# Fitting a minibinder to a DUF427 protein

A methionine sits on a short helix in our target, a DUF427 domain-containing protein from Rhodobacterales, with strands and loops filling out the site around it. We start with a helical minibinder of 63 residues and mutate it step by step, always comparing with the parent, the best design so far. Every structure and binding outcome here comes from computational prediction, and none has been measured.

The target's sequence is: MDHAITLRKAGGTWTLRAGGAVLAESTTALELTEKNAPPQIYFPCRDVAMALLEPSNHTSHCDHKGTAHYFSIITKSTKLANVASGYANPTEALAAIKDHVTFQTSDQVTVERI

The starting binder's sequence is: MSELERLIRRVLLENAKDAYKYFNPPGPEEIERQVDEAYDYVEGLSPEELEERFPKRLERILR

Folding the sequences together gives this model.
Amino acid sequence: MDHAITLRKAGGTWTLRAGGAVLAESTTALELTEKNAPPQIYFPCRDVAMALLEPSNHTSHCDHKGTAHYFSIITKSTKLANVASGYANPTEALAAIKDHVTFQTSDQVTVERI
Amino acid sequence: MSELERLIRRVLLENAKDAYKYFNPPGPEEIERQVDEAYDYVEGLSPEELEERFPKRLERILR
Repeated sequence: MDHAITLRKAGGTWTLRAGGAVLAESTTALELTEKNAPPQIYFPCRDVAMALLEPSNHTSHCDHKGTAHYFSIITKSTKLANVASGYANPTEALAAIKDHVTFQTSDQVTVERI
Repeated sequence: MSELERLIRRVLLENAKDAYKYFNPPGPEEIERQVDEAYDYVEGLSPEELEERFPKRLERILR
């Protein structure tokens, strides 16, 4: 069965910029692609400024991925609510995203390859 | 190390530990590196700004 989700090494060096500062940089990020959605870049936690992430009580669930736990990003100017998320127990098909975090892009949050 | 720097680093250390509650935490040297990097980022925030960003952590530590 095609789950319409693919996961691959993203390749190159990827950054997460939030509130004007680079808060994650990785050469080992993963790219998750779903049909009819933009790709999501998953950063290994060790490449993320985890001390600036605050867990929230927000969760979401996808039968194909698992339960996502959400984090706000603390920046110098503000706290960006529920921008970051990750899976404590991803499904077997997506086991590689365990201990990775992805970020919702916006005017204040940019994920790009450099 | 100044007393304010110790306070900020303690706040950041506690936040990092909490952020890792859903993930496999790295060893203590890696957490220390992440705290150092976060300290460099937040260095220069006023006590009021720190309270806005880390209200629960600062309240507990300042008591």

## 1. Leu12Met and Arg53Leu

Would Leu12Met and Arg53Leu leave the binder holding the target any differently from the parent? Yes, more weakly, by prediction, so the parent stays. Binder Arg53 hydrogen-bonds to the backbone of target Thr75, Lys76 and Ser77. Leucine's side chain cannot do this, although its backbone finds target Lys79. Binder Met12 only grazes target Ala51, where leucine rests firmly, so either mutation could be responsible.

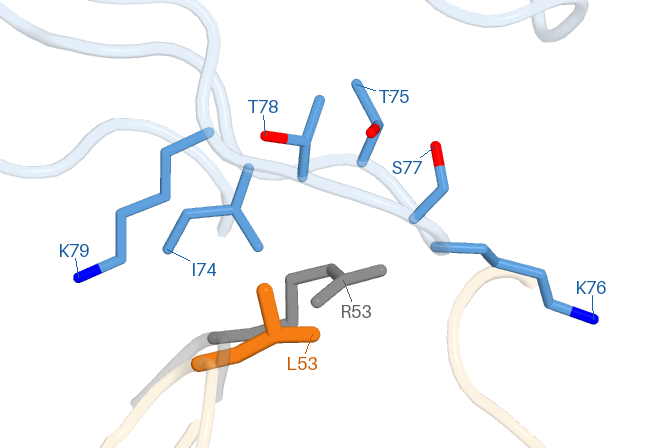
Arg53Leu beside target residues Ile74 to Lys79, with the old side chain gray, the new one orange and the target's residues blue. Only one of the repeated predictions is pictured each time, with dashes for its possible hydrogen bonds; some don't hold up in repeat predictions, and the text doesn't count them.

## 2. Asn24Ser

Would Asn24Ser be a gain or a loss for binding? Neither, in the model, and we keep the parent. In this binder loop, serine preserves asparagine's backbone and side-chain hydrogen bonds to target Asp99. It gives up some close contact with that residue, apparently at little cost.

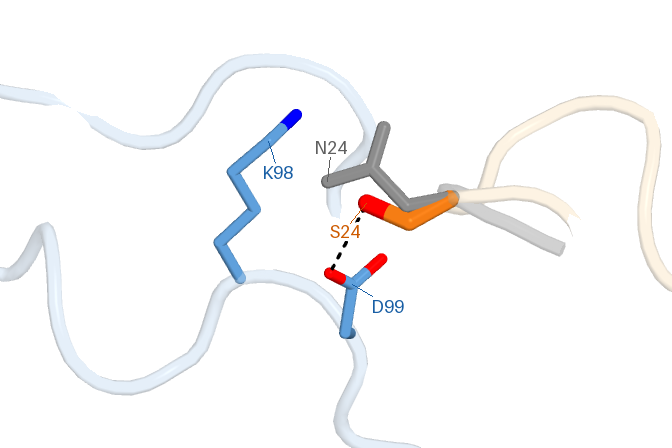
Asn24Ser beside target Lys98 and Asp99.

## 3. Phe23Leu and Arg33Glu

Will Phe23Leu and Arg33Glu let the binder engage the target more strongly? No, predicted binding is far weaker, and both are dropped. Binder Phe23 reaches from a loop into a largely hydrophobic pocket formed by target Cys45, Met50, Phe71, Gly86, Asp99 and Val101. The smaller leucine retains only Cys45. Glutamate also loses the hydrogen bond from binder Arg33 to the backbone of target Arg46, so the underfilled pocket is a likely cause but not an isolated one.

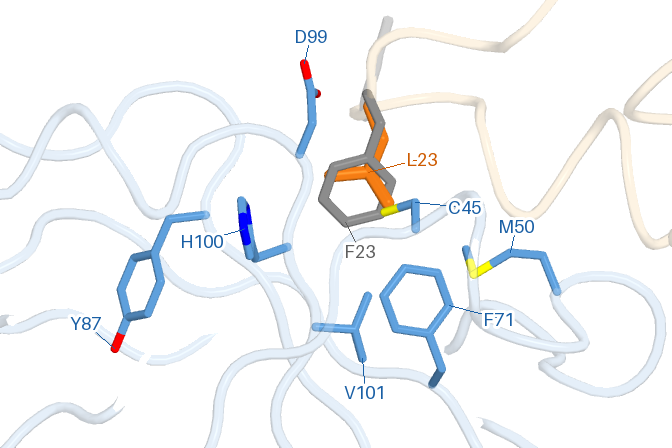
Phe23Leu among target Cys45, Met50, Phe71 and Val101.

## 4. Asn15Ala and Gln34Asp

Would Asn15Ala and Gln34Asp change how well the binder holds on? Yes, it is predicted to bind more strongly, and this design becomes the parent. In the binder's first helix, Ala15 gives up hydrogen bonds to the backbone of target Ala51 and Leu53 but still rests against Ala51. In the second helix, Asp34 bonds to the backbone of target Met50 and Ala51, whereas glutamine bonds at Cys45 and Arg46.

A carboxylate suits exposed backbone NH groups at the start of a helix, which may help here. A salt bridge also appears between binder Arg57 and target Glu54. This step alone cannot divide the credit.

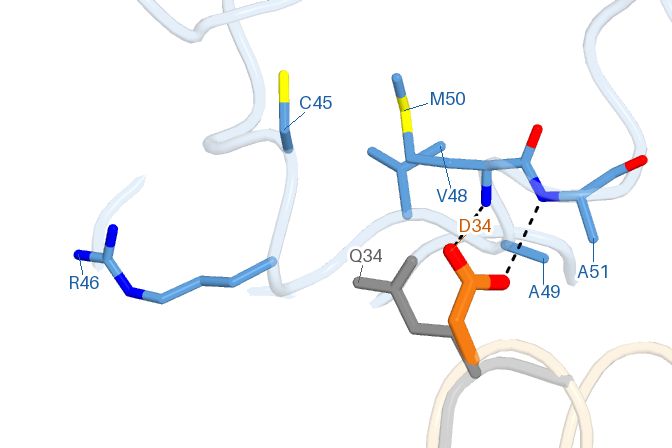
Gln34Asp beside target Cys45, Arg46, Ala49, Met50 and Ala51.

## 5. Phe54Thr

Would Phe54Thr be a gain or a loss? A large predicted loss, so phenylalanine stays. In the parent, this binder loop residue lies against target Leu52 and Ile74. Threonine is probably too small and polar to cover that patch, but the variant cannot be placed reliably on the target, so its contacts are unknown.

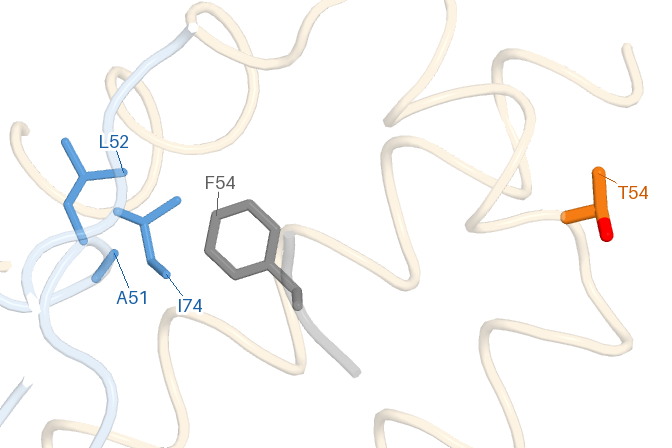
Phe54Thr, with the variant laid onto the parent's pose, near target Ala51, Leu52 and Ile74.

## 6. Asp34Ile and Tyr41Asn

Will Asp34Ile and Tyr41Asn give a stronger grip? No, modelled binding is about as strong, and the parent remains. Binder Ile34 loses the hydrogen bonds to the backbone of target Met50 and Ala51, while binder Asn41 keeps target Leu52 but leaves Ala21 and Leu23. A new backbone hydrogen bond from binder Glu43 to target Lys76 may compensate, though the contacts do not fully explain this tolerance.

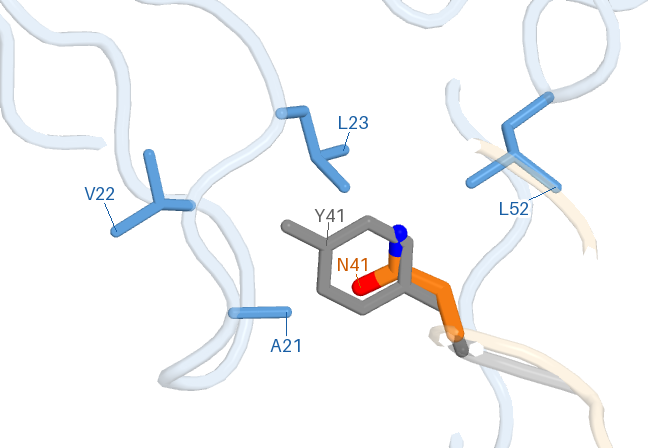
Tyr41Asn beside target Ala21, Leu23 and Leu52.

## 7. Phe23Ser

Would Phe23Ser leave binding any different from the parent's? Yes, far weaker in the prediction, and we discard it. Serine merely brushes target Cys45 and Asp99, and no longer reaches Met50, Phe71, Gly86 or Val101. With no second mutation involved, the loss belongs to binder position 23, presumably because a small polar group cannot replace a buried ring.

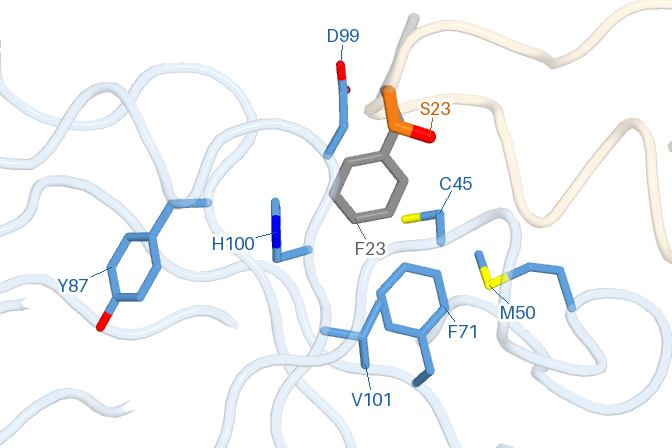
Phe23Ser among target Cys45, Met50, Phe71, Asp99 and Val101.

## 8. Tyr20Asn

Is Tyr20Asn a gain or a loss for binding? A computed loss, so we keep tyrosine. From the binder's first helix, Tyr20 leans on target Cys45 and Met50, which the shorter asparagine scarcely reaches. Covering these sulfur-bearing side chains seems to call for a broad nonpolar face.

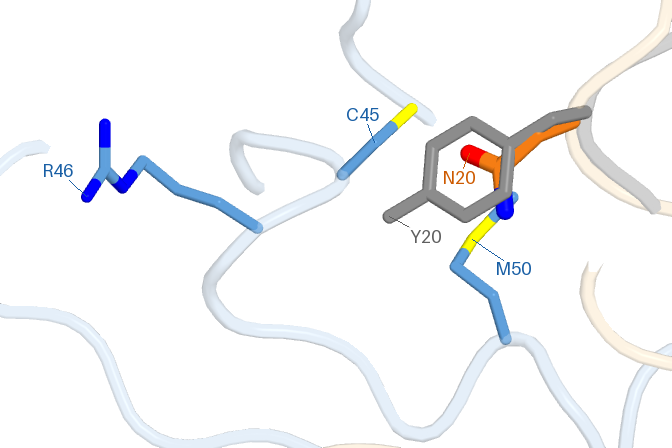
Tyr20Asn beside target Cys45, Arg46 and Met50.

## 9. Ala19Phe and Glu30Ser

Will Ala19Phe and Glu30Ser let the binder engage more strongly? No, it is expected to bind far less strongly, and neither is kept. Binder Ala19 meets target Met50 and Leu53, and phenylalanine adds Cys45, Phe71 and Val101. Yet binder Phe23 loses target Met50, and binder Tyr20 loses target Cys45, suggesting that the new ring crowds its neighbors. Glu30Ser removes a faint contact with target Arg46 and may contribute too.

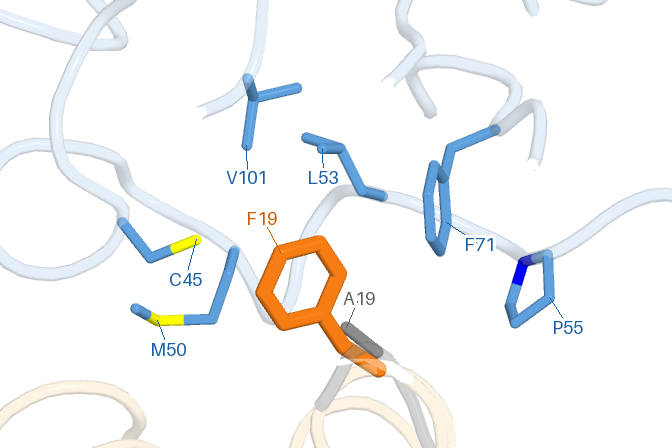
Ala19Phe among target Cys45, Met50, Leu53, Phe71 and Val101.

## 10. Pro47Leu

Would Pro47Leu make any difference to binding? Yes, predicted binding is stronger, and Leu47 joins Ala15 and Asp34 in the new parent. Neither residue at this position in the binder's third helix has lasting contact with the target, so direct contacts do not explain the gain. Replacing proline may let the helices settle differently, and binder Asp18 does regain contact with target Pro55.

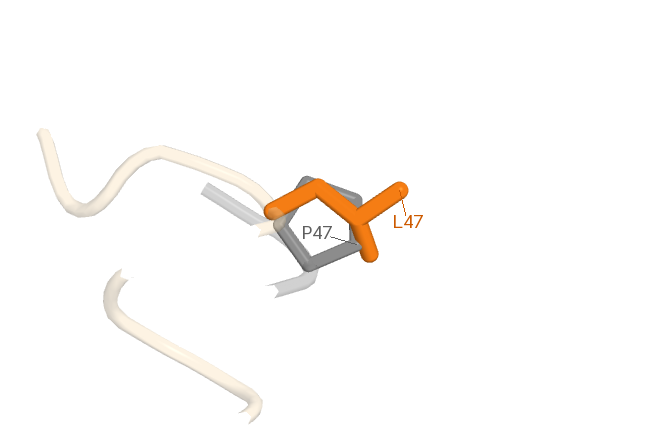
Pro47Leu, with no target residue close enough to be drawn.

## 11. Ala15Phe and Phe54Ile

Would Ala15Phe and Phe54Ile add up to a gain or a loss? A large loss in modelled binding, so the parent stands. Binder Phe15 reaches target Ile74, but binder Ile54 lets go of it, and binder Asp34 loses its bond to the backbone of target Met50. Crowding at position 15 and removal of the ring at 54 are both plausible causes.

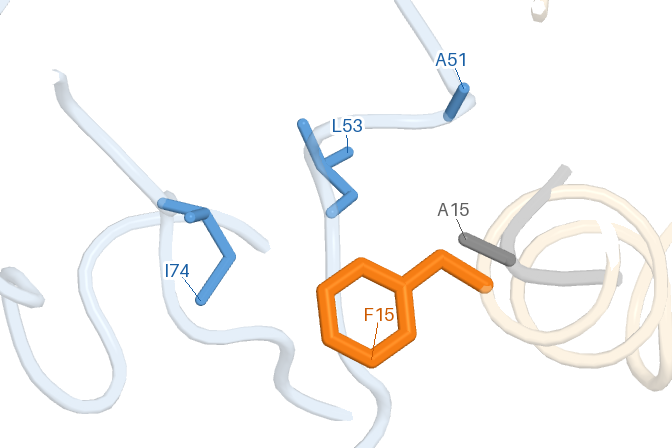
Ala15Phe beside target Ala51, Leu53 and Ile74.

## 12. Phe23Arg and Leu45Ala

Will Phe23Arg and Leu45Ala tighten the binder's hold? No, the predicted hold is far weaker, and we leave both behind. Binder Arg23 hydrogen-bonds to the backbone of target Lys98 and His100 but abandons Met50, Phe71 and Val101. Next door, binder Asn24 loses its bonds to target Asp99. Since Leu45Ala removes only a glancing contact with target Lys76, trading the buried ring for a charge is the likelier cause.

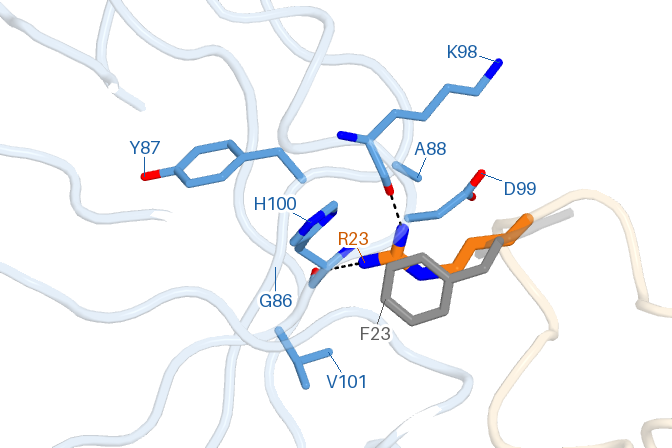
Phe23Arg near target Ala88, Lys98, Asp99 and His100.

## 13. Tyr22Asn and Tyr41Trp

Would a binder with Tyr22Asn and Tyr41Trp bind any differently from the parent? Yes, more weakly in the model, so neither carries forward. Binder Asn22 keeps target His69 but loses tyrosine's contacts with Phe71 and Ala88, and binder Phe23 slips off target Cys45 and Met50. Binder Trp41 spreads onto target Gly19 and Gly20 but lacks tyrosine's bond to the Lys76 backbone. Either end of the interface could account for the result.

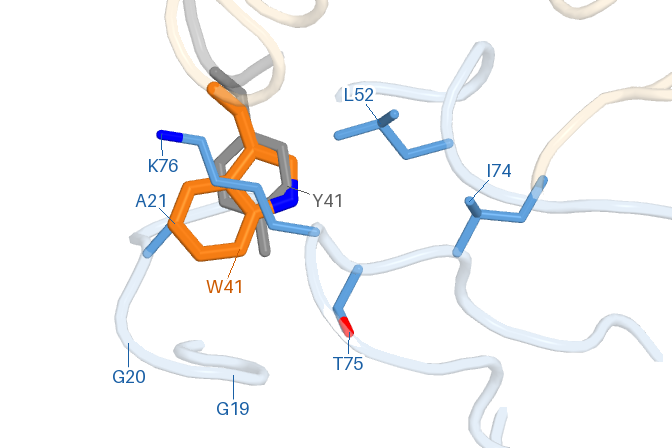
Tyr41Trp beside target Gly19, Gly20, Ala21, Leu52 and Lys76.

## 14. Asn24Ser

Would Asn24Ser be a gain or a loss in the present parent? Neither one is predicted, and asparagine stays. As in step 2, serine maintains the hydrogen bonds to target Asp99, so either small polar residue seems to serve.

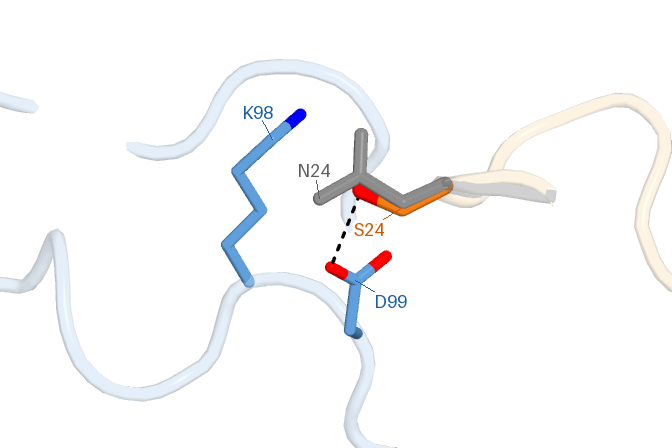
Asn24Ser next to target Lys98 and Asp99.

## 15. Ala15Asn

Will Ala15Asn, which restores the starting residue, let the binder engage more strongly? No, computed binding is far weaker, and alanine stays. Asparagine recovers its hydrogen bonds to the backbone of target Ala51 and Leu53. It also presses against target Glu54, whose salt bridge with binder Arg57 disappears.

This isolates one half of step 4 and shows that Ala15 matters in this parent. A small side chain may leave room for the salt bridge, and a buried amide may not repay the cost of shedding its water.

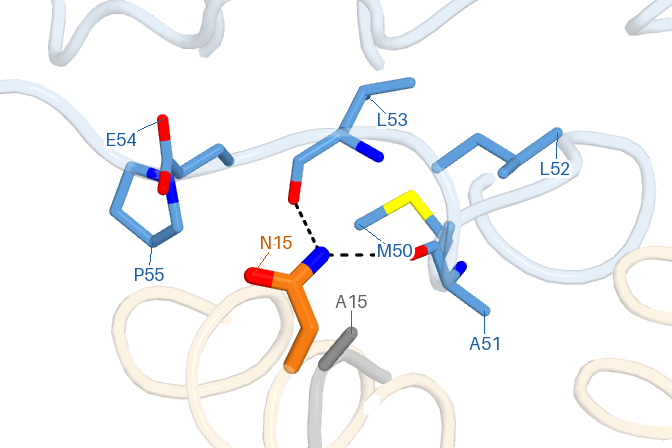
Ala15Asn beside target Ala51, Leu53 and Glu54.

## 16. Ala16Asp and Lys21Asp

Would Ala16Asp and Lys21Asp alter binding? Yes, it is predicted to be far weaker, and we drop both. In the parent, binder Ala16 sits against target Ala51, and binder Lys21 against target Pro55. Short, charged aspartates probably suit these nonpolar partners poorly and may unsettle the first helix. With no dependable model of the new complex, we cannot separate these effects.

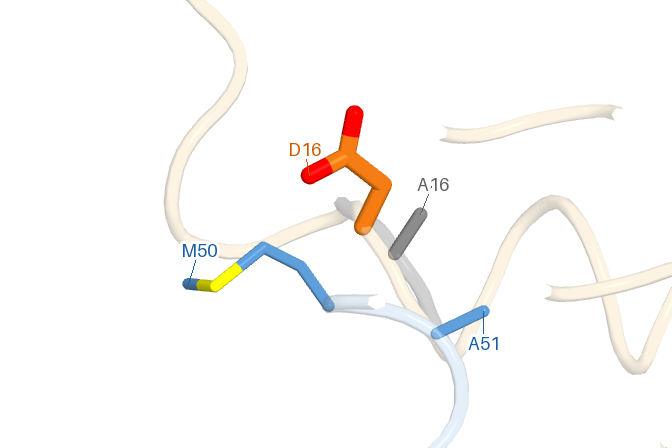
Ala16Asp, with the variant laid onto the parent's pose, near target Met50 and Ala51.

## 17. Ala19Trp and Phe54Tyr

Are Ala19Trp and Phe54Tyr a gain or a loss? A large loss, by prediction, leaving the parent in place. Binder Trp19 touches target Met50 but not Leu53, and binder Tyr20 comes away from target Cys45 and Met50. Binder Tyr54 keeps target Ile74 and adds a bond to the backbone of Ala51. The resemblance to step 9 points to excess bulk at position 19, without clearing Tyr54.

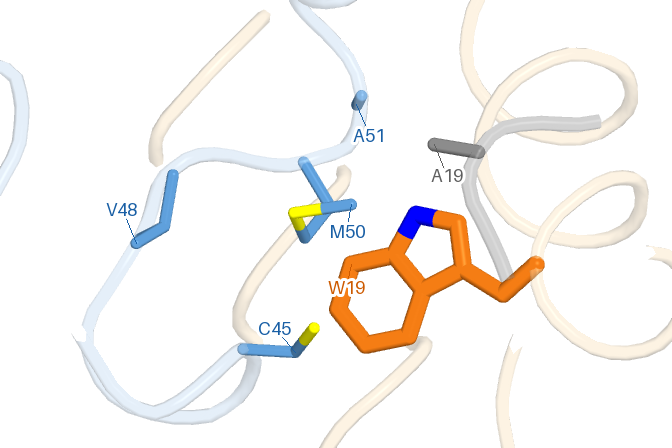
Ala19Trp, with the parent binder laid onto the new pose, near target Cys45, Val48, Met50 and Ala51.

## 18. Arg6Lys

Will Arg6Lys let the binder engage the target more strongly? No, predicted binding is about the same, and the parent is retained. The mutation preserves a positive charge in the binder's first helix, at a position where neither side chain makes persistent contact with the target.

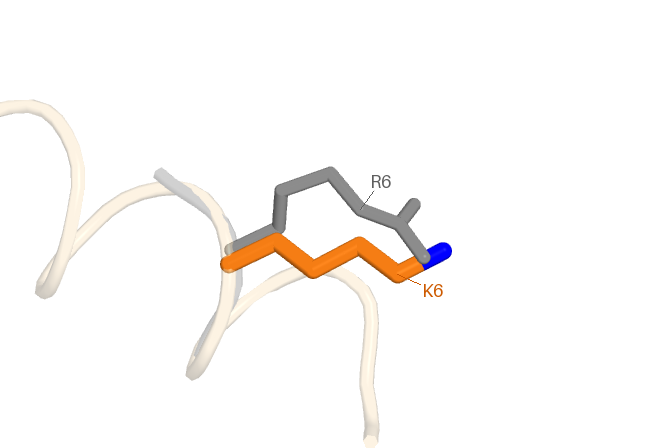
Arg6Lys, with no target residue near enough to be drawn.

## What this target wants

The best design carries Asn15Ala, Gln34Asp and Pro47Leu. It is predicted to bind far better than the starting binder, with a confidently modelled interface.

Its sequence is: MSELERLIRRVLLEAAKDAYKYFNPPGPEEIERDVDEAYDYVEGLSLEELEERFPKRLERILR

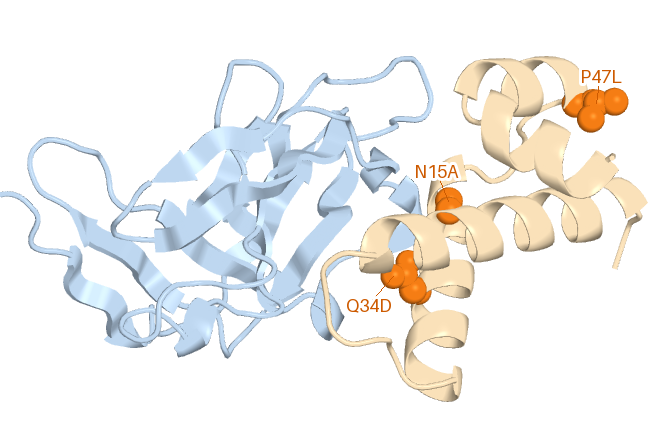
The whole final complex, with the target pale blue, the binder pale orange and the side chains that differ from the start as orange spheres.

The predictions favor aromatic cover for the hydrophobic surface around target Met50. Binder Phe23 fills the pocket that includes target Phe71 and Val101, binder Tyr20 covers target Cys45 and Met50, and binder Phe54 lies against target Ile74. Each is supported by a single mutation, while the case for binder Tyr22 and Arg53 rests on paired ones.

Where the binder's first helix meets target Met50, Ala51 and Leu53, the predictions favor alanine, clearly at position 15 and probably at 16 and 19. Binder position 24 accepts asparagine or serine as a partner for target Asp99, and positions 34 and 41 tolerate at least one joint replacement. Away from the interface, leucine is favored over proline at binder position 47.

The changes to avoid, by these predictions, are swapping the rings at binder positions 20, 23 and 54 for small or polar side chains, putting bulk or charge in place of the close-fitting alanines, and adding contacts that cost neighboring residues their own.